Engineer: Which surface of the target does this binder cover?

Analyst: It covers a patch of beta strands and neighbouring loops on the L1 transposable element RRM domain-containing protein of Pleurodeles waltl. All structures and binding effects here are computed estimates that experiments would have to confirm.

Engineer: The target sequence is: MDLKITDLTVASSAISADIAGFRETGNALDQQLTAVEDQVATLPDQETELRSLRAKDTNLEDRSCRDNVCFFGVPDHIEGSDIKTFLKSLLPDLFGIEFSPPPEFQRVHRIGPPHKATSDKPRPIIACFLRHEQARQVLSAAKTHGPGLPGRSRDKSSCGFLQTDK

The starting minibinder, 87 residues long, is: SAELERFIAGLSQDAANSVLDAIEMLRIMADAAEQAVYFDEDELFGFVWSVIEFYLGDSEANRLMRMLRRFYRRERRRARREVARHQ

In silico complex, binder last:
Amino acid sequence: MDLKITDLTVASSAISADIAGFRETGNALDQQLTAVEDQVATLPDQETELRSLRAKDTNLEDRSCRDNVCFFGVPDHIEGSDIKTFLKSLLPDLFGIEFSPPPEFQRVHRIGPPHKATSDKPRPIIACFLRHEQARQVLSAAKTHGPGLPGRSRDKSSCGFLQTDK
Amino acid sequence: SAELERFIAGLSQDAANSVLDAIEMLRIMADAAEQAVYFDEDELFGFVWSVIEFYLGDSEANRLMRMLRRFYRRERRRARREVARHQ
Repeated sequence: MDLKITDLTVASSAISADIAGFRETGNALDQQLTAVEDQVATLPDQETELRSLRAKDTNLEDRSCRDNVCFFGVPDHIEGSDIKTFLKSLLPDLFGIEFSPPPEFQRVHRIGPPHKATSDKPRPIIACFLRHEQARQVLSAAKTHGPGLPGRSRDKSSCGFLQTDK
Repeated sequence: SAELERFIAGLSQDAANSVLDAIEMLRIMADAAEQAVYFDEDELFGFVWSVIEFYLGDSEANRLMRMLRRFYRRERRRARREVARHQ
């Protein structure tokens, strides 16, 4: 009789412990579900921000790359400290173009580190024209004349001139 | 490409800027080639090599050059499609 009552008491305690364990598991799952729901709730906002940033980045790339031309074969350092002024004076003589107004540039720079500039391989110049028409004039002249630039000395040439269009 | 983007992310700021300039130059020259502007492609990639060899050891520089040649070929195809669309 007493052993039977003791067995029921042990079984009842085990069941109570199992119920307490299920409650703890249920609470942990509820907390995890809440955290997941919070993460999911932020996804639409994050997607909207990503689309906005991508559209902005694409627009900026399009604007800055639209009227670029590369110049090869221009001896390093011949431009001095003001490469924009140098190109303004060089291009009319080089291509035989009378620009009106004079060429204007958003950005002009040499590619690569200054210490790699050697006399046998001048660093190319990237120039972004402010006026699309002037970039087109230069590109058209490059198609017609080829590399007929300083150094008509038959060695290769070196001048490749280009604009990217959209 | 994702491979090229990962490579650039591992570079110093100066190296990354120089590689991005080379990529811009390659895109510009791919467009020129499809618009019948003549240039020596071996000389073009010689300039690209001189840009990257300053920053990178031979193994990394050669790997980057392979990626840039693939990029250039892809840009040539894109540019060719652009020309065909406007004719």

What's the binding verdict on R27->L with A32->I?

Analyst: Unfavorable: weaker predicted binding. In the binder's second helix, R27 starts out grazing target T164, and A32 rests against target L162. The mutant has no reliable pose, so its contacts can't tell us which swap is responsible. The starting sequence remains the working design.

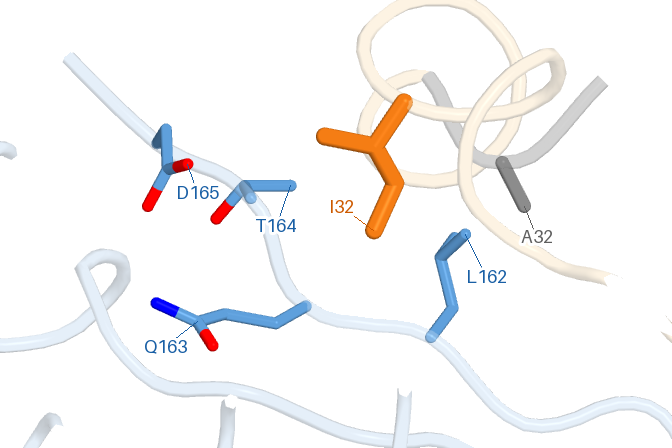
A32->I, laid onto the earlier pose near target L162 and T164, with the old side chain gray, the new one orange and target residues blue. In every panel, a dashed line is a polar contact in that particular model; a bond that most other predictions lack is treated as absent in the text.

Engineer: Judge the E43->I mutant: does binding drop?

Analyst: No, it's predicted to hold steady. This third-helix position trades a glancing contact with target K156 for one with S158. The pose shifts, and binder V51 and Y55 lose contact with target G112 and P113, respectively. The swap isn't kept.

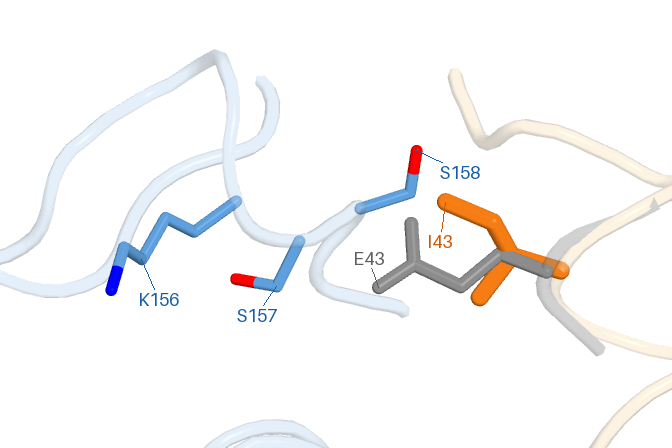
E43->I beside target K156, S157 and S158.

Engineer: Does I28->Y with E43->N gain affinity?

Analyst: No, predicted affinity falls sharply. Binder I28, in the second helix, fits against target N68, L162 and T164, and the mutant can't be placed with confidence. Tyrosine may be too bulky there, though its effect can't be separated from that of E43->N.

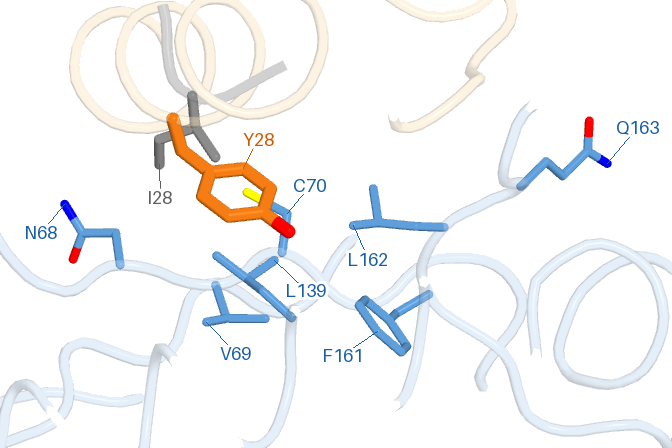
I28->Y among target N68, V69, C70 and L162.

Engineer: What's the verdict on E53->R?

Analyst: Indifferent: no real change in modelled binding. E53, in the binder's third helix, forms a salt bridge with target K116, while arginine finds no lasting partner. That bridge appears dispensable, but E53 stays.

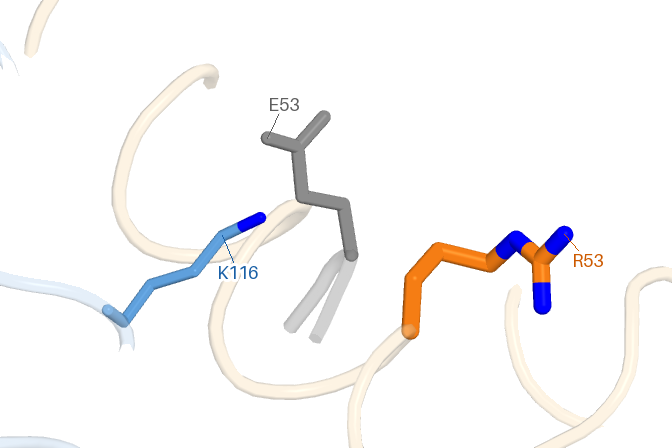
E53->R near target K116.

Engineer: Judge D21->N with D31->E: does binding drop?

Analyst: Yes, steeply, in the prediction. On the second helix, binder D21 hydrogen-bonds to target H109 and lies against I111, while binder D31 touches target T164. One swap removes a charge and the other lengthens a side chain. With no trustworthy pose for the mutant, the cause stays open.

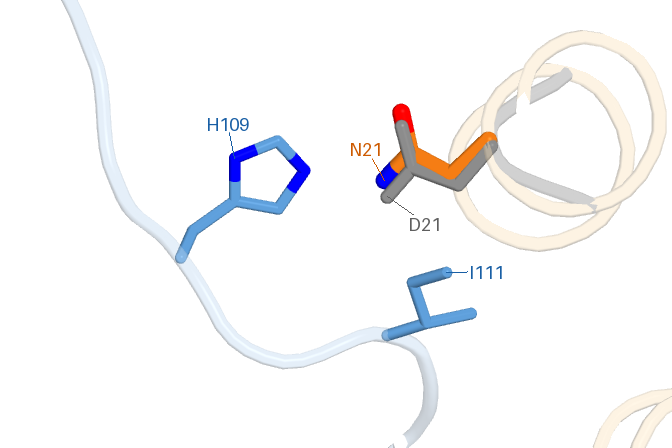
D21->N, laid onto the earlier pose beside target H109 and I111.

Engineer: Is E24->Q with F54->N a gain-of-affinity pair?

Analyst: No, computed affinity is unchanged. Binder E24 has a salt bridge to target R107, a hydrogen bond to N68 and contact with I126. Neutral glutamine hydrogen-bonds to target R63 instead, which may compensate. Binder position 54 touches target P113 either way, and binder D31 comes near the like charge of target D165. Neither swap is kept.

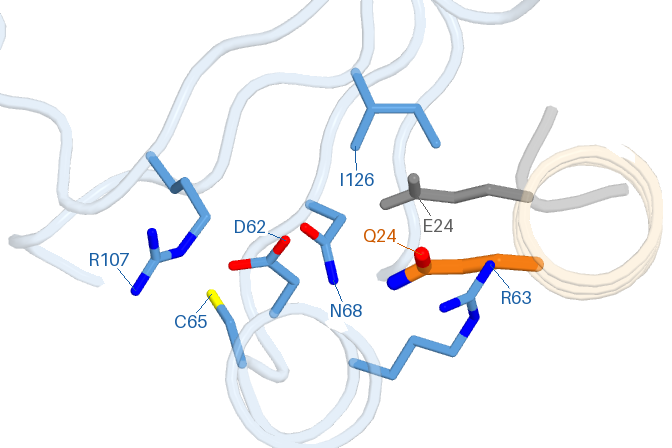
E24->Q with target R63, N68, R107 and I126.

Engineer: What's the binding verdict on F54->W?

Analyst: Indifferent: predicted binding is about the same. The larger ring on the third helix keeps target P113 and also reaches H115 as the pose shifts. The added contact brings no evident benefit, so F54 stays.

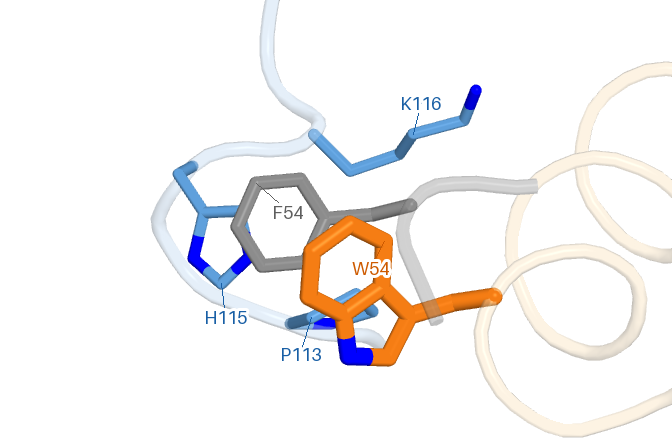
F54->W beside target P113, H115 and K116.

Engineer: Judge F39->V with F47->N: does binding drop?

Analyst: No, it's predicted to climb, and this becomes the working design. Binder loop position 39 has no persistent target contact before or after. In the third helix, N47 meets target F72, K121 and P124, as phenylalanine does. The pose shifts, however, and binder E43 gains a salt bridge to target K121. That repositioning may explain the gain, but neither swap can take sole credit.

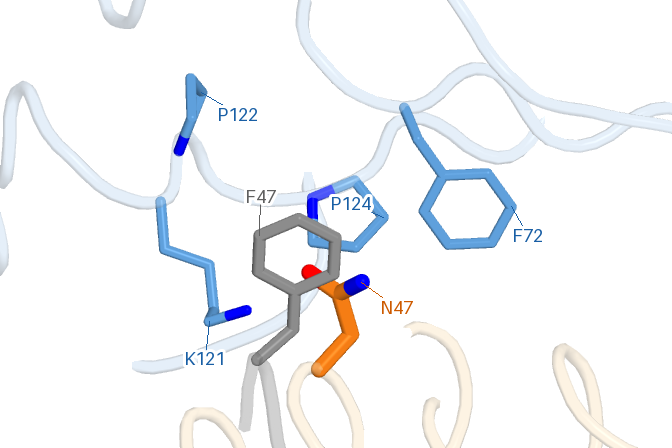
F47->N with target F72, K121 and P124.

Engineer: Is A36->G a gain-of-affinity swap?

Analyst: Yes, modelled affinity improves, and G36 joins the working design. Either residue in this binder loop only brushes target K143. Elsewhere, binder I8 and A9 gain backbone hydrogen bonds to target K56, while binder L20 loses one to target R63 and binder Y38 leaves target P147. Glycine's flexibility may let the binder settle differently.

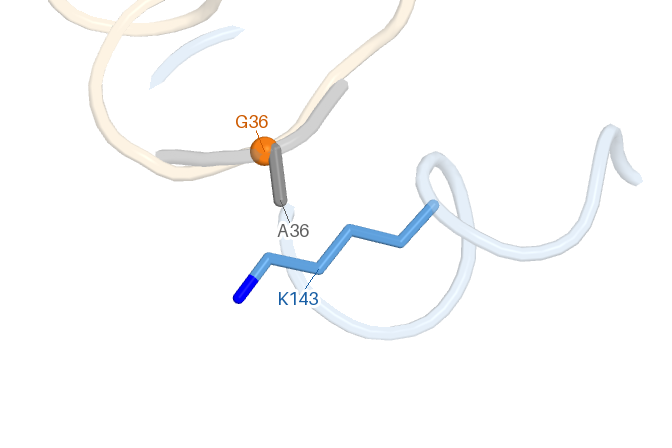
A36->G near target K143.

Engineer: What's the verdict on D21->N with V51->S?

Analyst: Unfavorable: much weaker predicted binding. In the working design, D21 has a salt bridge to target R63 and a hydrogen bond to H109. Asparagine still touches target I111, but loses H109 and offers R63 only a hydrogen bond. Binder V51 sits against target I111 and G112, which the smaller, polar serine merely skims. Binder E43 also loses its bridge, and binder Q35 leaves target L139. Both mutants containing D21->N fare badly, suggesting the charge matters, though neither isolates it.

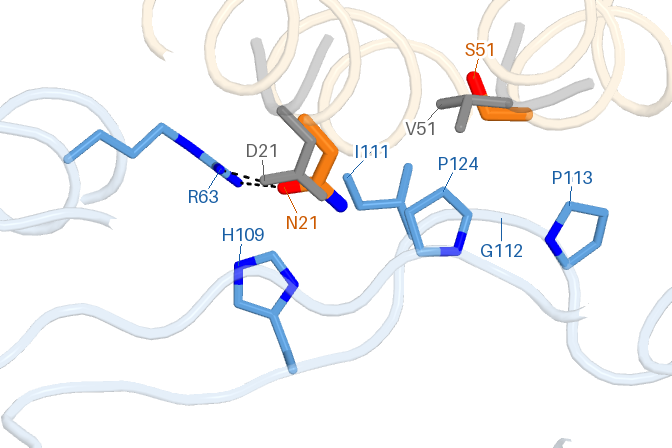
D21->N and V51->S with target R63, H109, I111 and G112.

Engineer: Judge N47->H: does binding drop?

Analyst: No, it holds steady in the model. Histidine keeps asparagine's contacts with target F72 and P124 and adds K121. Binder E53 gains a salt bridge to target K116, while the binder's E43 bridge and its I8 and A9 backbone bonds disappear. These changes may cancel out, and N47 stays.

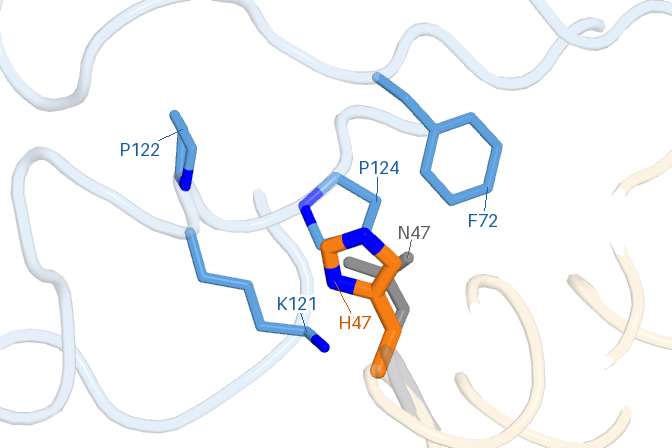
N47->H with target F72, K121 and P124.

Engineer: Does L44->W with N47->M gain affinity?

Analyst: No, expected affinity is greatly reduced. In the working design, L44 grazes target F72, and binder N47 lies against target F72 and P124. No dependable pose emerges for the mutant. Two larger third-helix side chains may crowd that ring, but either could be responsible.

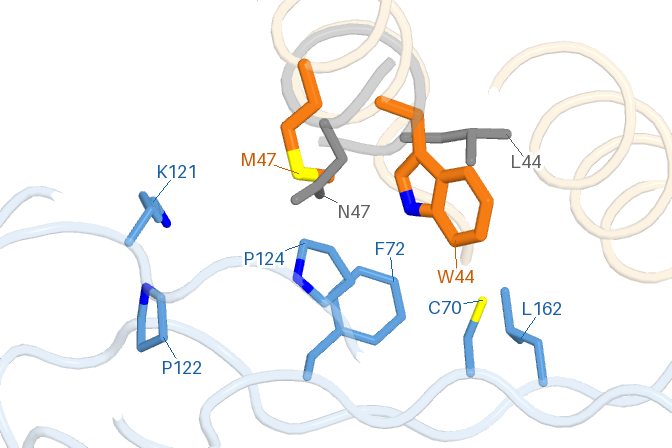
L44->W and N47->M around target F72, P124 and L162.

Engineer: What's the binding verdict on I8->L with G46->Y?

Analyst: Unfavorable: weaker computed binding. Tyrosine on the third helix leans on target K121, which glycine scarcely reaches. In the binder's first helix, L8 has no stable target contact, and the backbone bonds from positions 8 and 9 to target K56 are gone. The contacts don't establish which swap does the harm.

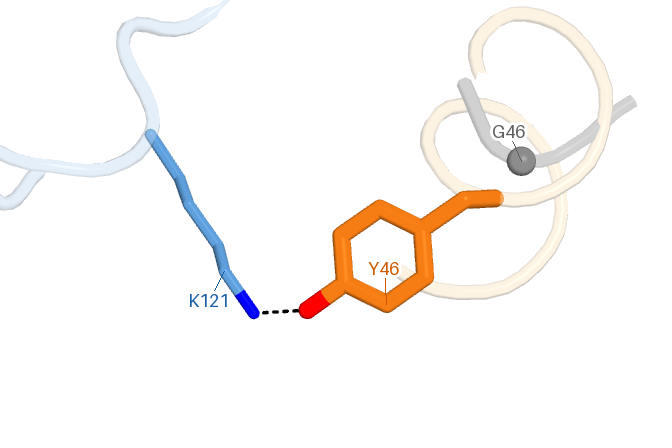
G46->Y beside target K121.

Engineer: Judge I28->W: does binding drop?

Analyst: Yes, predicted binding drops a long way. Binder I28 nestles against target strand residues N68, V69 and C70, and with tryptophan the binder has no convincing placement. Together with the earlier tyrosine mutant, this single swap suggests the site has too little room for a large aromatic ring.

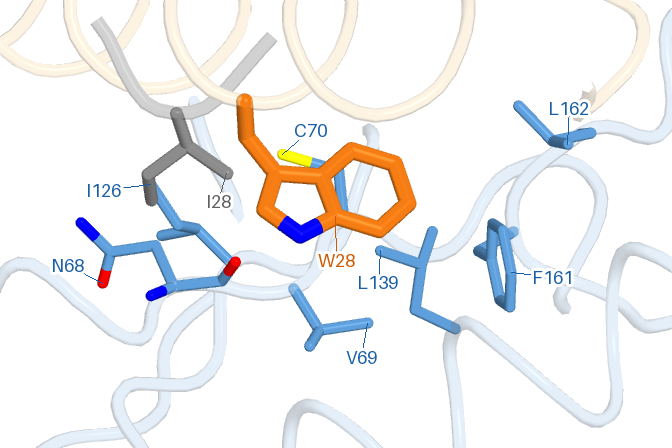
I28->W among target N68, V69, C70 and I126.

Engineer: Is L11->V a gain-of-affinity swap?

Analyst: No, predicted affinity is unchanged, so L11 stays. This binder loop residue has a backbone hydrogen bond to target K56 that valine lacks. Binder A9 loses its bond there too, binder D21 loses target H109, and binder I28 loses target C70. Those particular contacts therefore seem expendable.

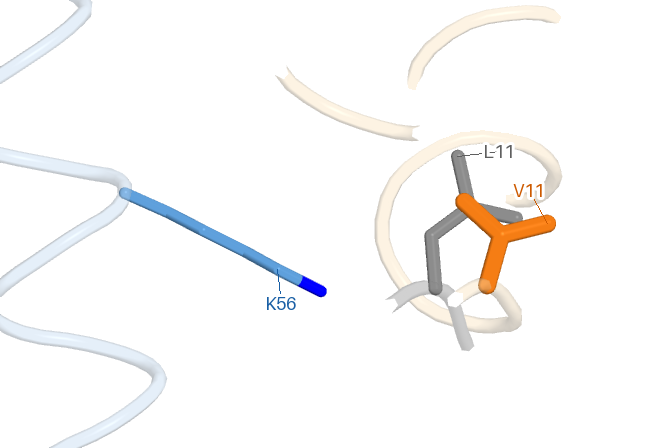
L11->V near target K56.

Engineer: What's the verdict on A22->L with Q35->Y?

Analyst: Favorable: stronger predicted binding, and both second-helix swaps are kept. A22 has no regular target contact, whereas leucine reaches the hydrophobic target I111. Binder Q35 touches target L139 and has a backbone hydrogen bond to K143. Tyrosine retains both, lies against target R136 and K143, and hydrogen-bonds to R136 and S140. A ring with a polar tip plausibly suits this partly greasy, partly polar helix, though the swaps' shares are unknown. Elsewhere, binder S50 and Y55 gain contact with target K121 and P113, while binder I8, A9 and N17 lose their hydrogen bonds to the target.

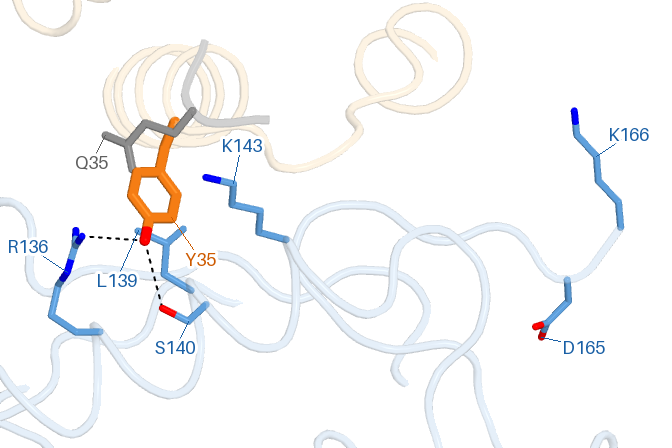
Q35->Y with target R136, L139, S140 and K143.

Engineer: Which design comes out best overall?

Analyst: The one carrying A22->L, Q35->Y, A36->G, F39->V and F47->N. It's predicted to bind far better than the start, and its modelled interface is confident.

Its sequence is: SAELERFIAGLSQDAANSVLDLIEMLRIMADAAEYGVYVDEDELFGNVWSVIEFYLGDSEANRLMRMLRRFYRRERRRARREVARHQ

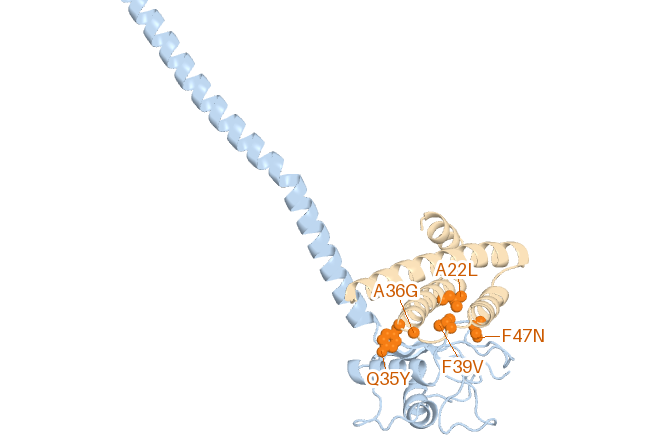
The whole final complex, with the target pale blue, the binder pale orange and side chains that differ from the start as orange spheres.

Engineer: So what does this target want from a binder?

Analyst: The predictions favor a hydrophobic face on the binder's second helix. L22 meets target I111, M25 covers target C70, F72, I111 and P124, and M29 meets target F72 and F161. Binder position 28 suits a compact aliphatic residue like isoleucine, against target N68, V69 and C70. Flanking that face, they favor an acid at binder position 21, near target H109, and tyrosine at 35, against the target helix bearing R136 and S140. The evidence for positions 21, 22 and 35 comes only from paired swaps.

In the binder's following loop, they favor glycine at 36, beside V37, which rests on target A142, K143 and F161. On the third helix, they favor L44 and a modest polar residue at 47 against target F72, with hydrophobic V51 on target I111. Binder positions 24, 43, 53 and 54 tolerate at least some change, even where a salt bridge is lost.

The clearest thing to avoid is a large aromatic at binder position 28. The predictions also disfavor enlarging 44 and 47 together, and removing the charge at 21 while making 51 small and polar.